# Editing a minibinder against pseudouridine synthase

The target is a pseudouridine synthase from Alphaproteobacteria.

Target sequence: MAINGQVLVSPAVRITATDAVTVEGEIIAAHAPTRLWRYHKPRGLVVTHRDPEGRRTVFDALPESLPRVVSVGRLDLNSEGLLLLTNDGTLARRLELPANGWVRRYRVRVHGVVDPARLVPLAHGTTIDGIVYGPIRATLDRVQGANAWLTVSLQEGRNREIRHVMEQCGWSVNRLIRVSYGPFQLGHLIERTVEEVPGKVLREQLGLRAHPRKLAQEESA

Starting binder sequence: QDEREEEEEYLRNMFKNVQEDVEEVKKNKNIPIEDLKDDLKDAQELLKDISGFYKRKLKSDPGNEELLAELKRMMDALEKAIAIFKKKLEEQRQ

Every binding verdict comes from a predicted interface, so structures and outcomes alike are computed, not measured.

## Helix 1 at the target's His111 and Arg43

The first candidate puts phenylalanine in place of the binder's Asn17. Predicted verdict: detrimental. Asparagine rests against the target's His111 and hydrogen-bonds to its Ser172 and Asn174. The ring touches His111 and Ser172 but cannot make those bonds, a likely cause of the setback. The binder's Asp38 also loses its hold on the target's Arg109. The starting design remains the parent sequence.

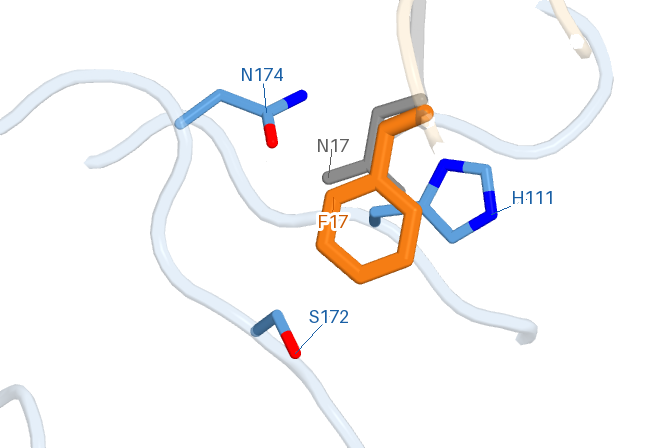
Phenylalanine in place of Asn17, with the old side chain gray, the new one orange, and the target's His111, Ser172 and Asn174 blue. Dashes in these pictures mark polar contacts in a single prediction; the text goes by what most predictions agree on, which may be fewer bonds.

Next come histidine in place of Tyr10 and, on helix 2, alanine in place of Arg56. Versus the parent sequence, this candidate is predicted to be the weaker binder. Tyr10 hydrogen-bonds to the target's Arg43 and lies against its Asn78, whereas histidine only grazes Asn78 and Val173. Alanine gives up contact with the target's Arg55. Either loss could matter, and neither edit is kept.

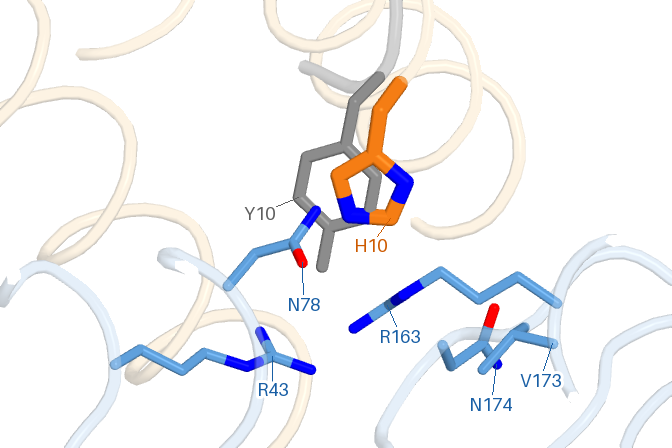
Histidine in place of Tyr10, near the target's Arg43, Asn78 and Val173.

## Around the target's Glu191, Trp149 and Ala146

On helix 2, tyrosine goes in place of Glu45. Against the parent sequence, the candidate wins on predicted affinity. Glutamate sits close to another negative charge, the target's Glu191. Tyrosine hydrogen-bonds to that residue instead, keeps contact with the target's Arg43 and reaches its Glu80. Relief of repulsion plausibly helps, even though the binder's Asp38 and Lys41 lose salt bridges. Tyr45 is carried forward.

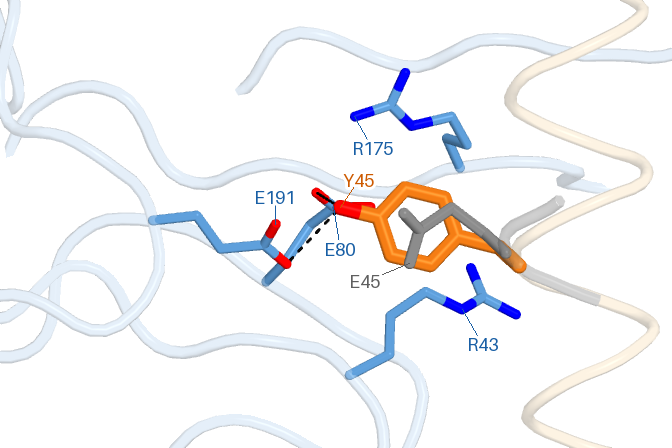
Tyrosine in place of Glu45, among the target's Arg43, Glu80, Arg175 and Glu191.

The same helix takes glutamate in place of Asp35 and methionine in place of Asp38. Computed outcome: likely far looser binding than the parent sequence. Position 35 trades bonds with the target's Arg142 and Gln144 for one to its Gly145 backbone. Methionine still lies against the target's Arg109 and Trp149, but lacks aspartate's hydrogen bonds to Gln144 and Trp149. Nonpolar contact may be a poor substitute here, though the edits are not tested separately. Both are dropped.

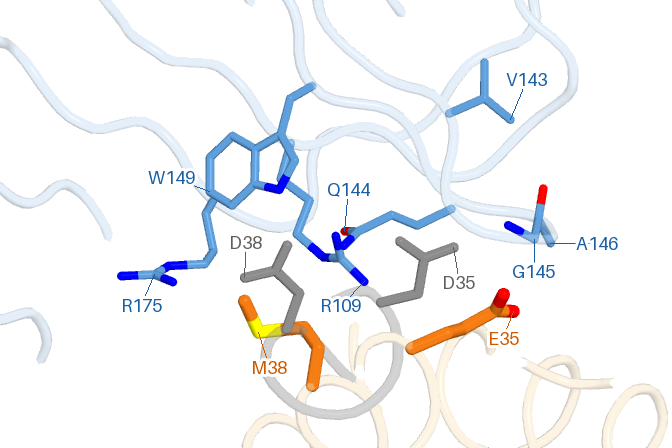
Methionine in place of Asp38 and glutamate in place of Asp35, with the target's Arg109, Gln144, Gly145 and Trp149.

With proline in place of Glu24, the binder is expected to grip the target about the same. Neither residue makes a lasting target contact from this spot on helix 1. Nearby, the binder's Asp21 gains a hydrogen bond to the target's His111 as the binder's Glu20 loses one. Proline often disrupts helices, but no clear cost appears here. Glu24 stays.

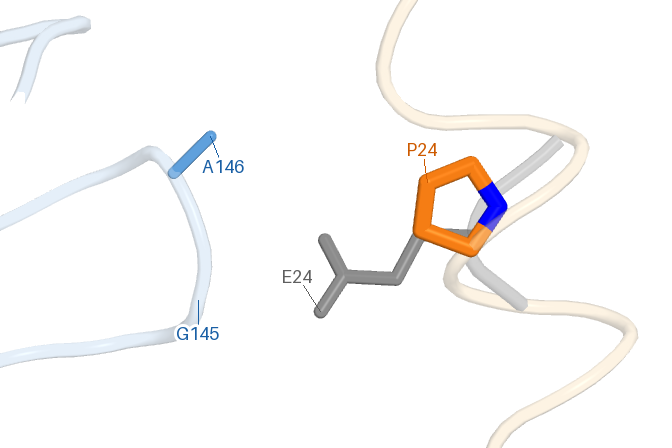
Proline in place of Glu24, near the target's Gly145 and Ala146.

Another candidate has leucine in place of Glu24 and serine in place of Asp38. Predicted verdict: strongly detrimental. Leucine reaches the target's Ala146. The short serine retains only contact with the target's Arg109, losing the bonds to its Gln144 and Trp149, and the binder's Asp35 also loses its bond to Gln144. Since position 24 tolerates even proline, suspicion falls on serine. Neither edit is retained.

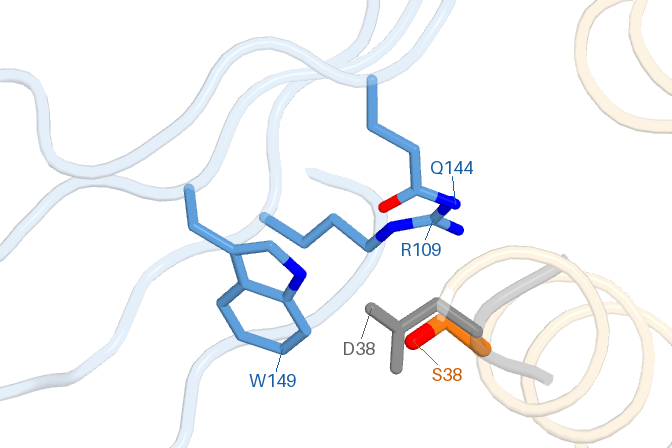
Serine in place of Asp38, facing the target's Arg109, Gln144 and Trp149.

## The target's Arg160 loop and Asn174 strand

Aspartate goes in place of Tyr10, together with arginine in place of Lys57. Versus the parent sequence, this is the stronger binder in the prediction. Aspartate gives up tyrosine's contacts and forms a salt bridge with the target's Arg160, despite approaching its negatively charged Glu167. Position 57, on helix 2, stays clear of the target with either residue, so the new charge pair is the likelier explanation. Both edits join the parent sequence.

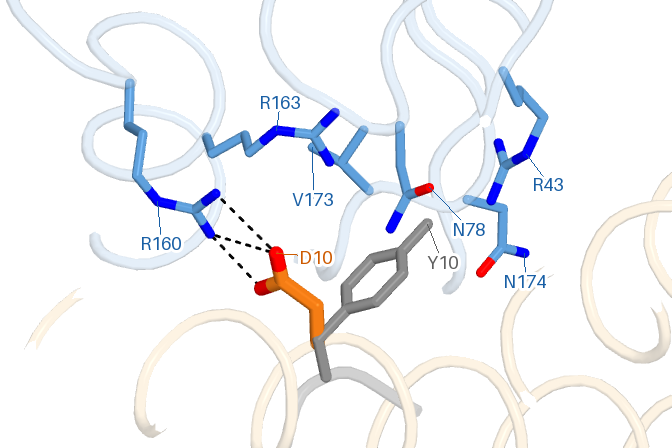
Aspartate in place of Tyr10, with the target's Arg43, Asn78, Arg160 and Arg163.

The next candidate spans three helices: isoleucine in place of Leu11, phenylalanine in place of Met14, glutamate in place of Asp35 and valine in place of Ile84. Against the parent sequence, it wins on modelled affinity. Ile11 and Val84 have no stable target partner, Phe14 meets the target's Asn174 as methionine does, and Glu35 touches the target's Gln144 without aspartate's polar bonds. The binder's Asp21 takes over from Glu20 in bonding to the target's His111. These contacts do not clearly explain the gain. All four edits are carried forward.

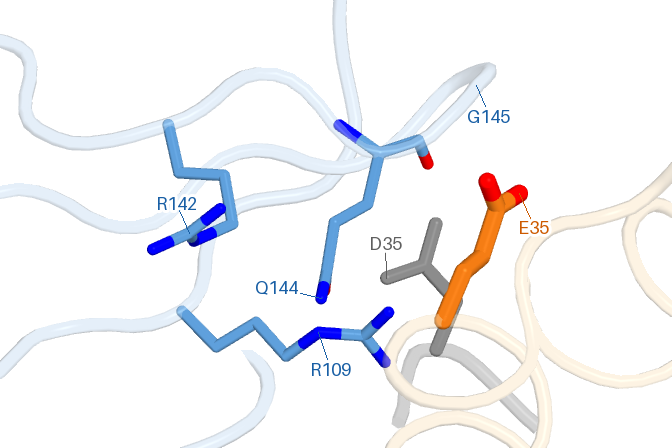
Glutamate in place of Asp35, near the target's Arg109, Arg142, Gln144 and Gly145.

## Both helices across the target's strands

This candidate combines aspartate in place of Asn17, tyrosine in place of Asp21, glutamate in place of Asp38 and tyrosine in place of Asp49. Computed outcome: likely much looser binding than the parent sequence. Asp17 keeps asparagine's hydrogen-bond partners, and Tyr21 bonds to the target's Asn147 and Asn174. The longer Glu38 gains salt bridges with the target's Arg109 and Arg175 but leaves its Trp149. Tyr49 exchanges a salt bridge with the target's Arg43 for contact with its Leu77. The cost cannot be assigned to one edit, and all are discarded.

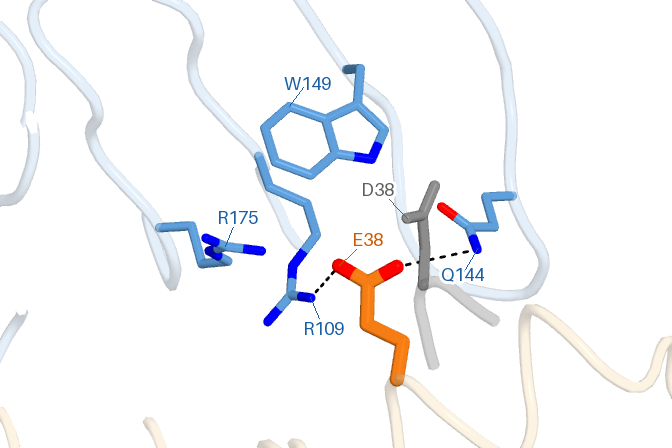
Glutamate in place of Asp38, among the target's Arg109, Gln144, Trp149 and Arg175.

With leucine in place of both Phe14 and Arg56, the binder is predicted to grip the target worse. The leucines still touch the target's Asn174 and Arg55, respectively. The cause may be indirect: the binder's Glu3 loses its salt bridge to Arg55, its Glu7 leaves the target's Leu77, and its Asn17 loses the hydrogen bond to Asn174. The parent sequence stands.

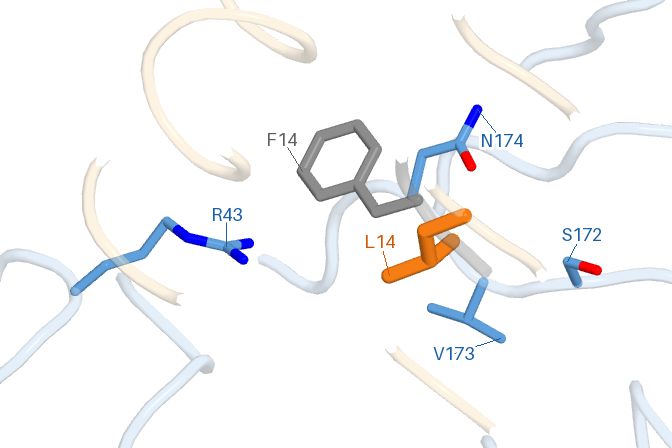
Leucine in place of Phe14, beside the target's Arg43, Ser172, Val173 and Asn174.

Next are glutamine in place of Asn17, leucine in place of Glu35, tryptophan in place of Asp38 and valine in place of Tyr45. Predicted verdict: strongly detrimental. The candidate cannot be placed reliably on the target, so its contacts are unknown. Altering the hydrogen-bonding residues at 17 and 38 together may unsettle both helices, but that is only an inference. Nothing is kept.

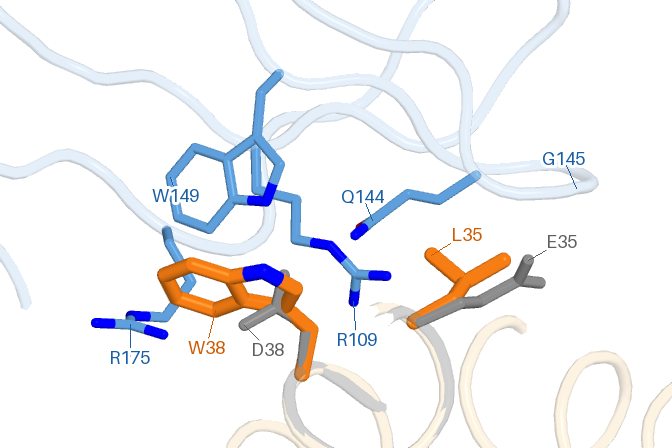
Tryptophan in place of Asp38 and leucine in place of Glu35, overlaid on the parent's pose near the target's Arg109, Gln144 and Trp149.

## Helix 1 beside the target's His111 and Gly145

Histidine goes in place of Glu20. Versus the parent sequence, the candidate is predicted to be about an equally good binder. Either side chain leans on the target's His111, suggesting that this contact needs no negative charge. The binder's Asn17 gains a backbone hydrogen bond to His111, while its Asp38 loses packing against the target's Trp149. Glu20 is retained.

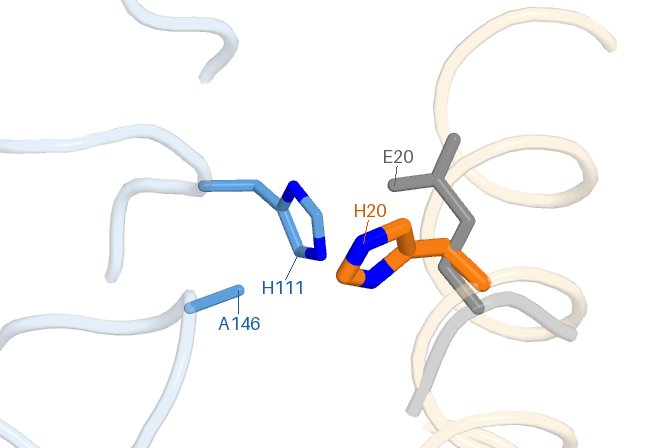
Histidine in place of Glu20, with the target's His111 and Ala146.

Alanine in place of Glu8 comes paired with arginine in place of Glu24. Against the parent sequence, the candidate roughly ties on predicted affinity. Position 8 has no lasting target contact before or after. Arginine reaches the target's Gly145, a loop residue that offers it no opposite charge, and the binder's Asp38 again eases away from the target's Trp149. Neither edit is adopted.

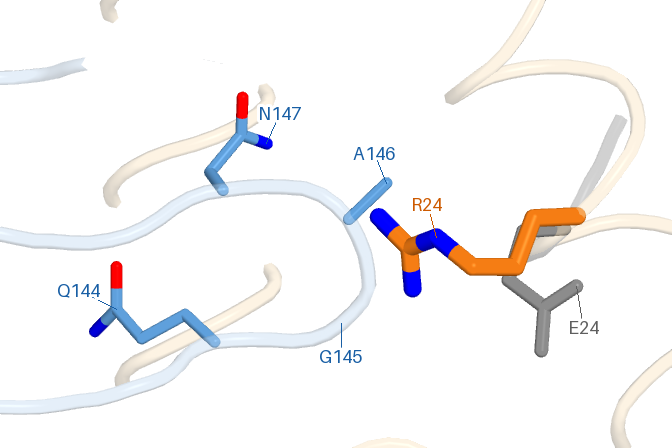
Arginine in place of Glu24, alongside the target's Gln144, Gly145, Ala146 and Asn147.

## The target's charged loops and His111 region

On helix 2, tryptophan goes in place of Tyr45. Computed outcome: likely looser binding than the parent sequence. In the current parent, tyrosine lies against the target's Arg43 and Arg175. Tryptophan keeps Arg43 but meets the target's Glu191 instead of Arg175. Aromatic rings often pair well with arginine, and the larger ring may fit this pair less well. Tyr45 stays.

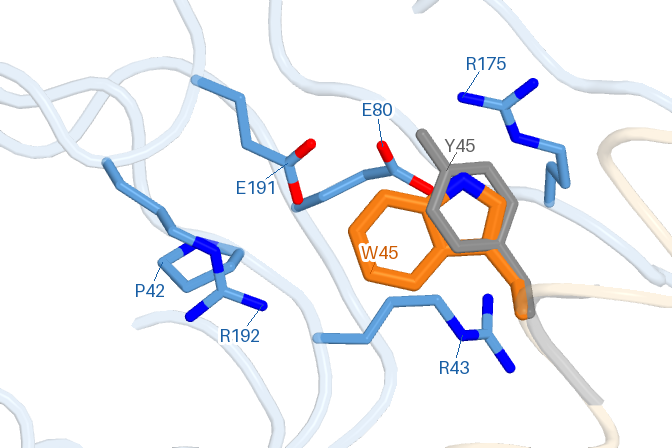
Tryptophan in place of Tyr45, among the target's Arg43, Glu80, Arg175 and Glu191.

With phenylalanine in place of Asn17, now in the current parent sequence, the binder is expected to grip the target far worse. Here asparagine hydrogen-bonds to the target's His111 as well as its Ser172 and Asn174. The ring forfeits all of these, and the binder's Asp21 loses its own bond to His111. Having a richer network to break may explain why the penalty is larger than before. The edit is dropped.

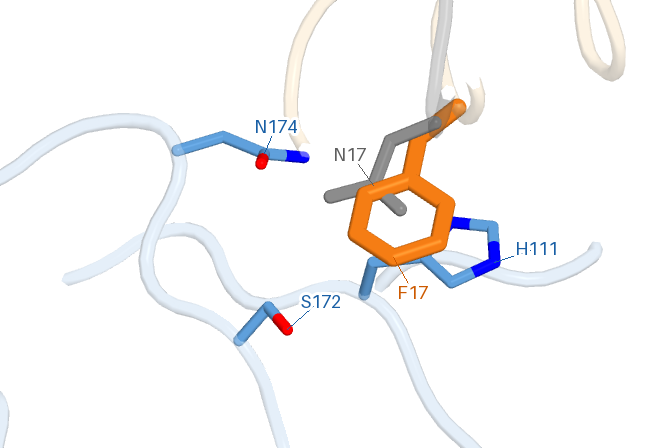
Phenylalanine in place of Asn17, facing the target's His111, Ser172 and Asn174.

Farther along helix 2 than the other edits, phenylalanine goes in place of Ser60. Predicted verdict: inconsequential. Serine has no regular target partner, while the ring reaches the target's Glu53. A nonpolar ring presumably gains little from a charged loop residue. Ser60 remains.

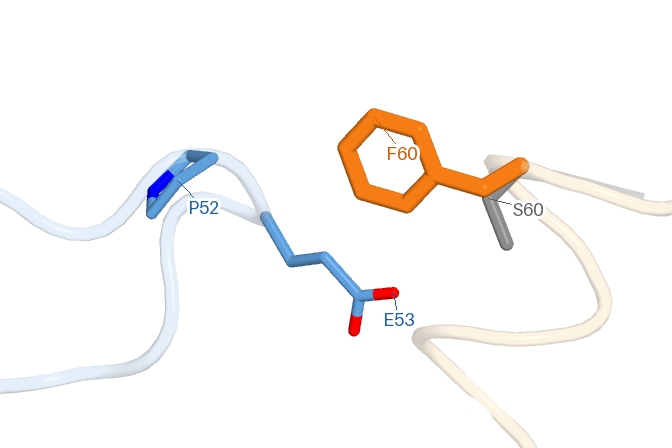
Phenylalanine in place of Ser60, near the target's Pro52 and Glu53.

Back on helix 1, proline goes in place of Asn17. Versus the parent sequence, this is predicted to be a much weaker binder. Proline touches the target's His111 but makes none of asparagine's hydrogen bonds, and the binder's Asp21 also loses its bond to His111. Helix strain may contribute, although the missing bonds are what proline and phenylalanine have in common here. Asn17 is kept.

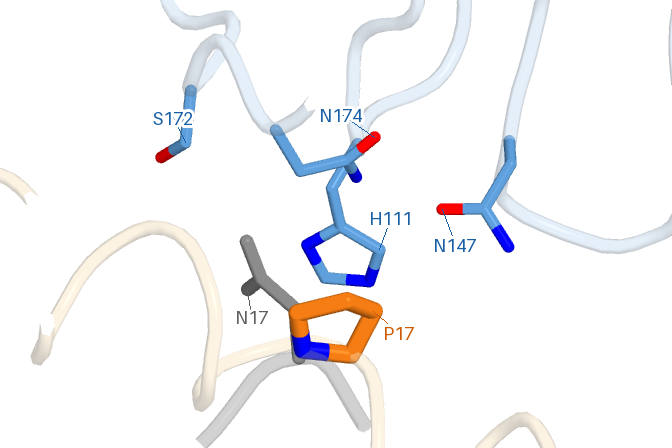
Proline in place of Asn17, with the target's His111, Asn147, Ser172 and Asn174.

Arginine in place of Glu24 now appears alone. Against the parent sequence, the candidate about ties on computed affinity. Arginine again touches the target's Gly145, and the binder's Asp38 loses packing against the target's Trp149. The matching result suggests that alanine at position 8 hides no real gain or loss in the earlier pair. The parent sequence is unchanged.

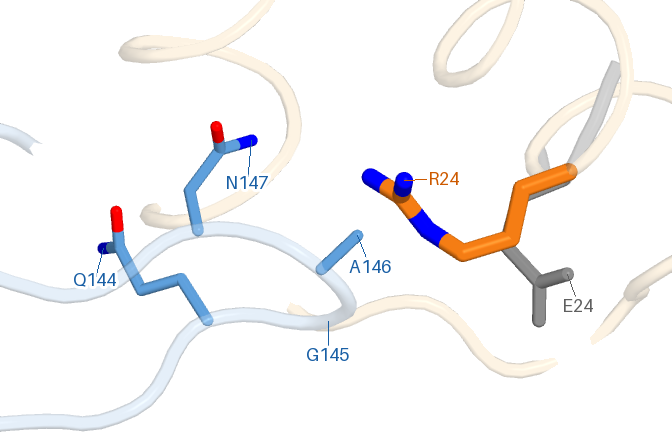
Arginine in place of Glu24, near the target's Gln144 through Asn147.

## The whole interface

The best design is predicted to bind far better than the start. It carries aspartate in place of Tyr10, isoleucine in place of Leu11, phenylalanine in place of Met14, glutamate in place of Asp35, tyrosine in place of Glu45, arginine in place of Lys57 and valine in place of Ile84.

Final binder sequence: QDEREEEEEDIRNFFKNVQEDVEEVKKNKNIPIEELKDDLKDAQYLLKDISGFYKRRLKSDPGNEELLAELKRMMDALEKAIAVFKKKLEEQRQ

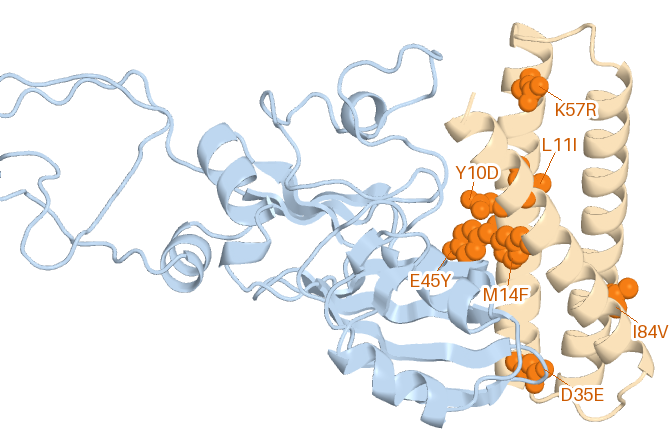
The final complex, with the target pale blue, the binder pale orange and the side chains that differ from the start as orange spheres.

The predictions favor a binder that meets the target's strands with short, hydrogen-bonding side chains. Asn17 is the clearest case, bonding to the target's His111, Ser172 and Asn174, with the binder's Asp21 also engaging His111. Asp38 appears to play a similar part at the target's Gln144 and Trp149. Every candidate that replaces it fares far worse, though always with other edits present.

Around these positions, the favored design answers the target's arginines with acids: Glu3 pairs with Arg55, Asp10 with Arg160, Asp39 with Arg109, Asp42 with Arg109 and Arg175, and Asp49 with Arg43. Binder position 45, near the target's Glu191, is an exception where tyrosine does better than glutamate or tryptophan. The binder's Phe14 and Arg56 are reasonable to keep, though neither is tested alone.

The predictions argue against phenylalanine or proline at binder position 17, against giving up aspartate at 38, and against an acid or an oversized ring at 45. The substitutions tried at 20, 24 and 60 change little by themselves, so an extra contact at the edge is expected to be worth less than keeping the central hydrogen bonds.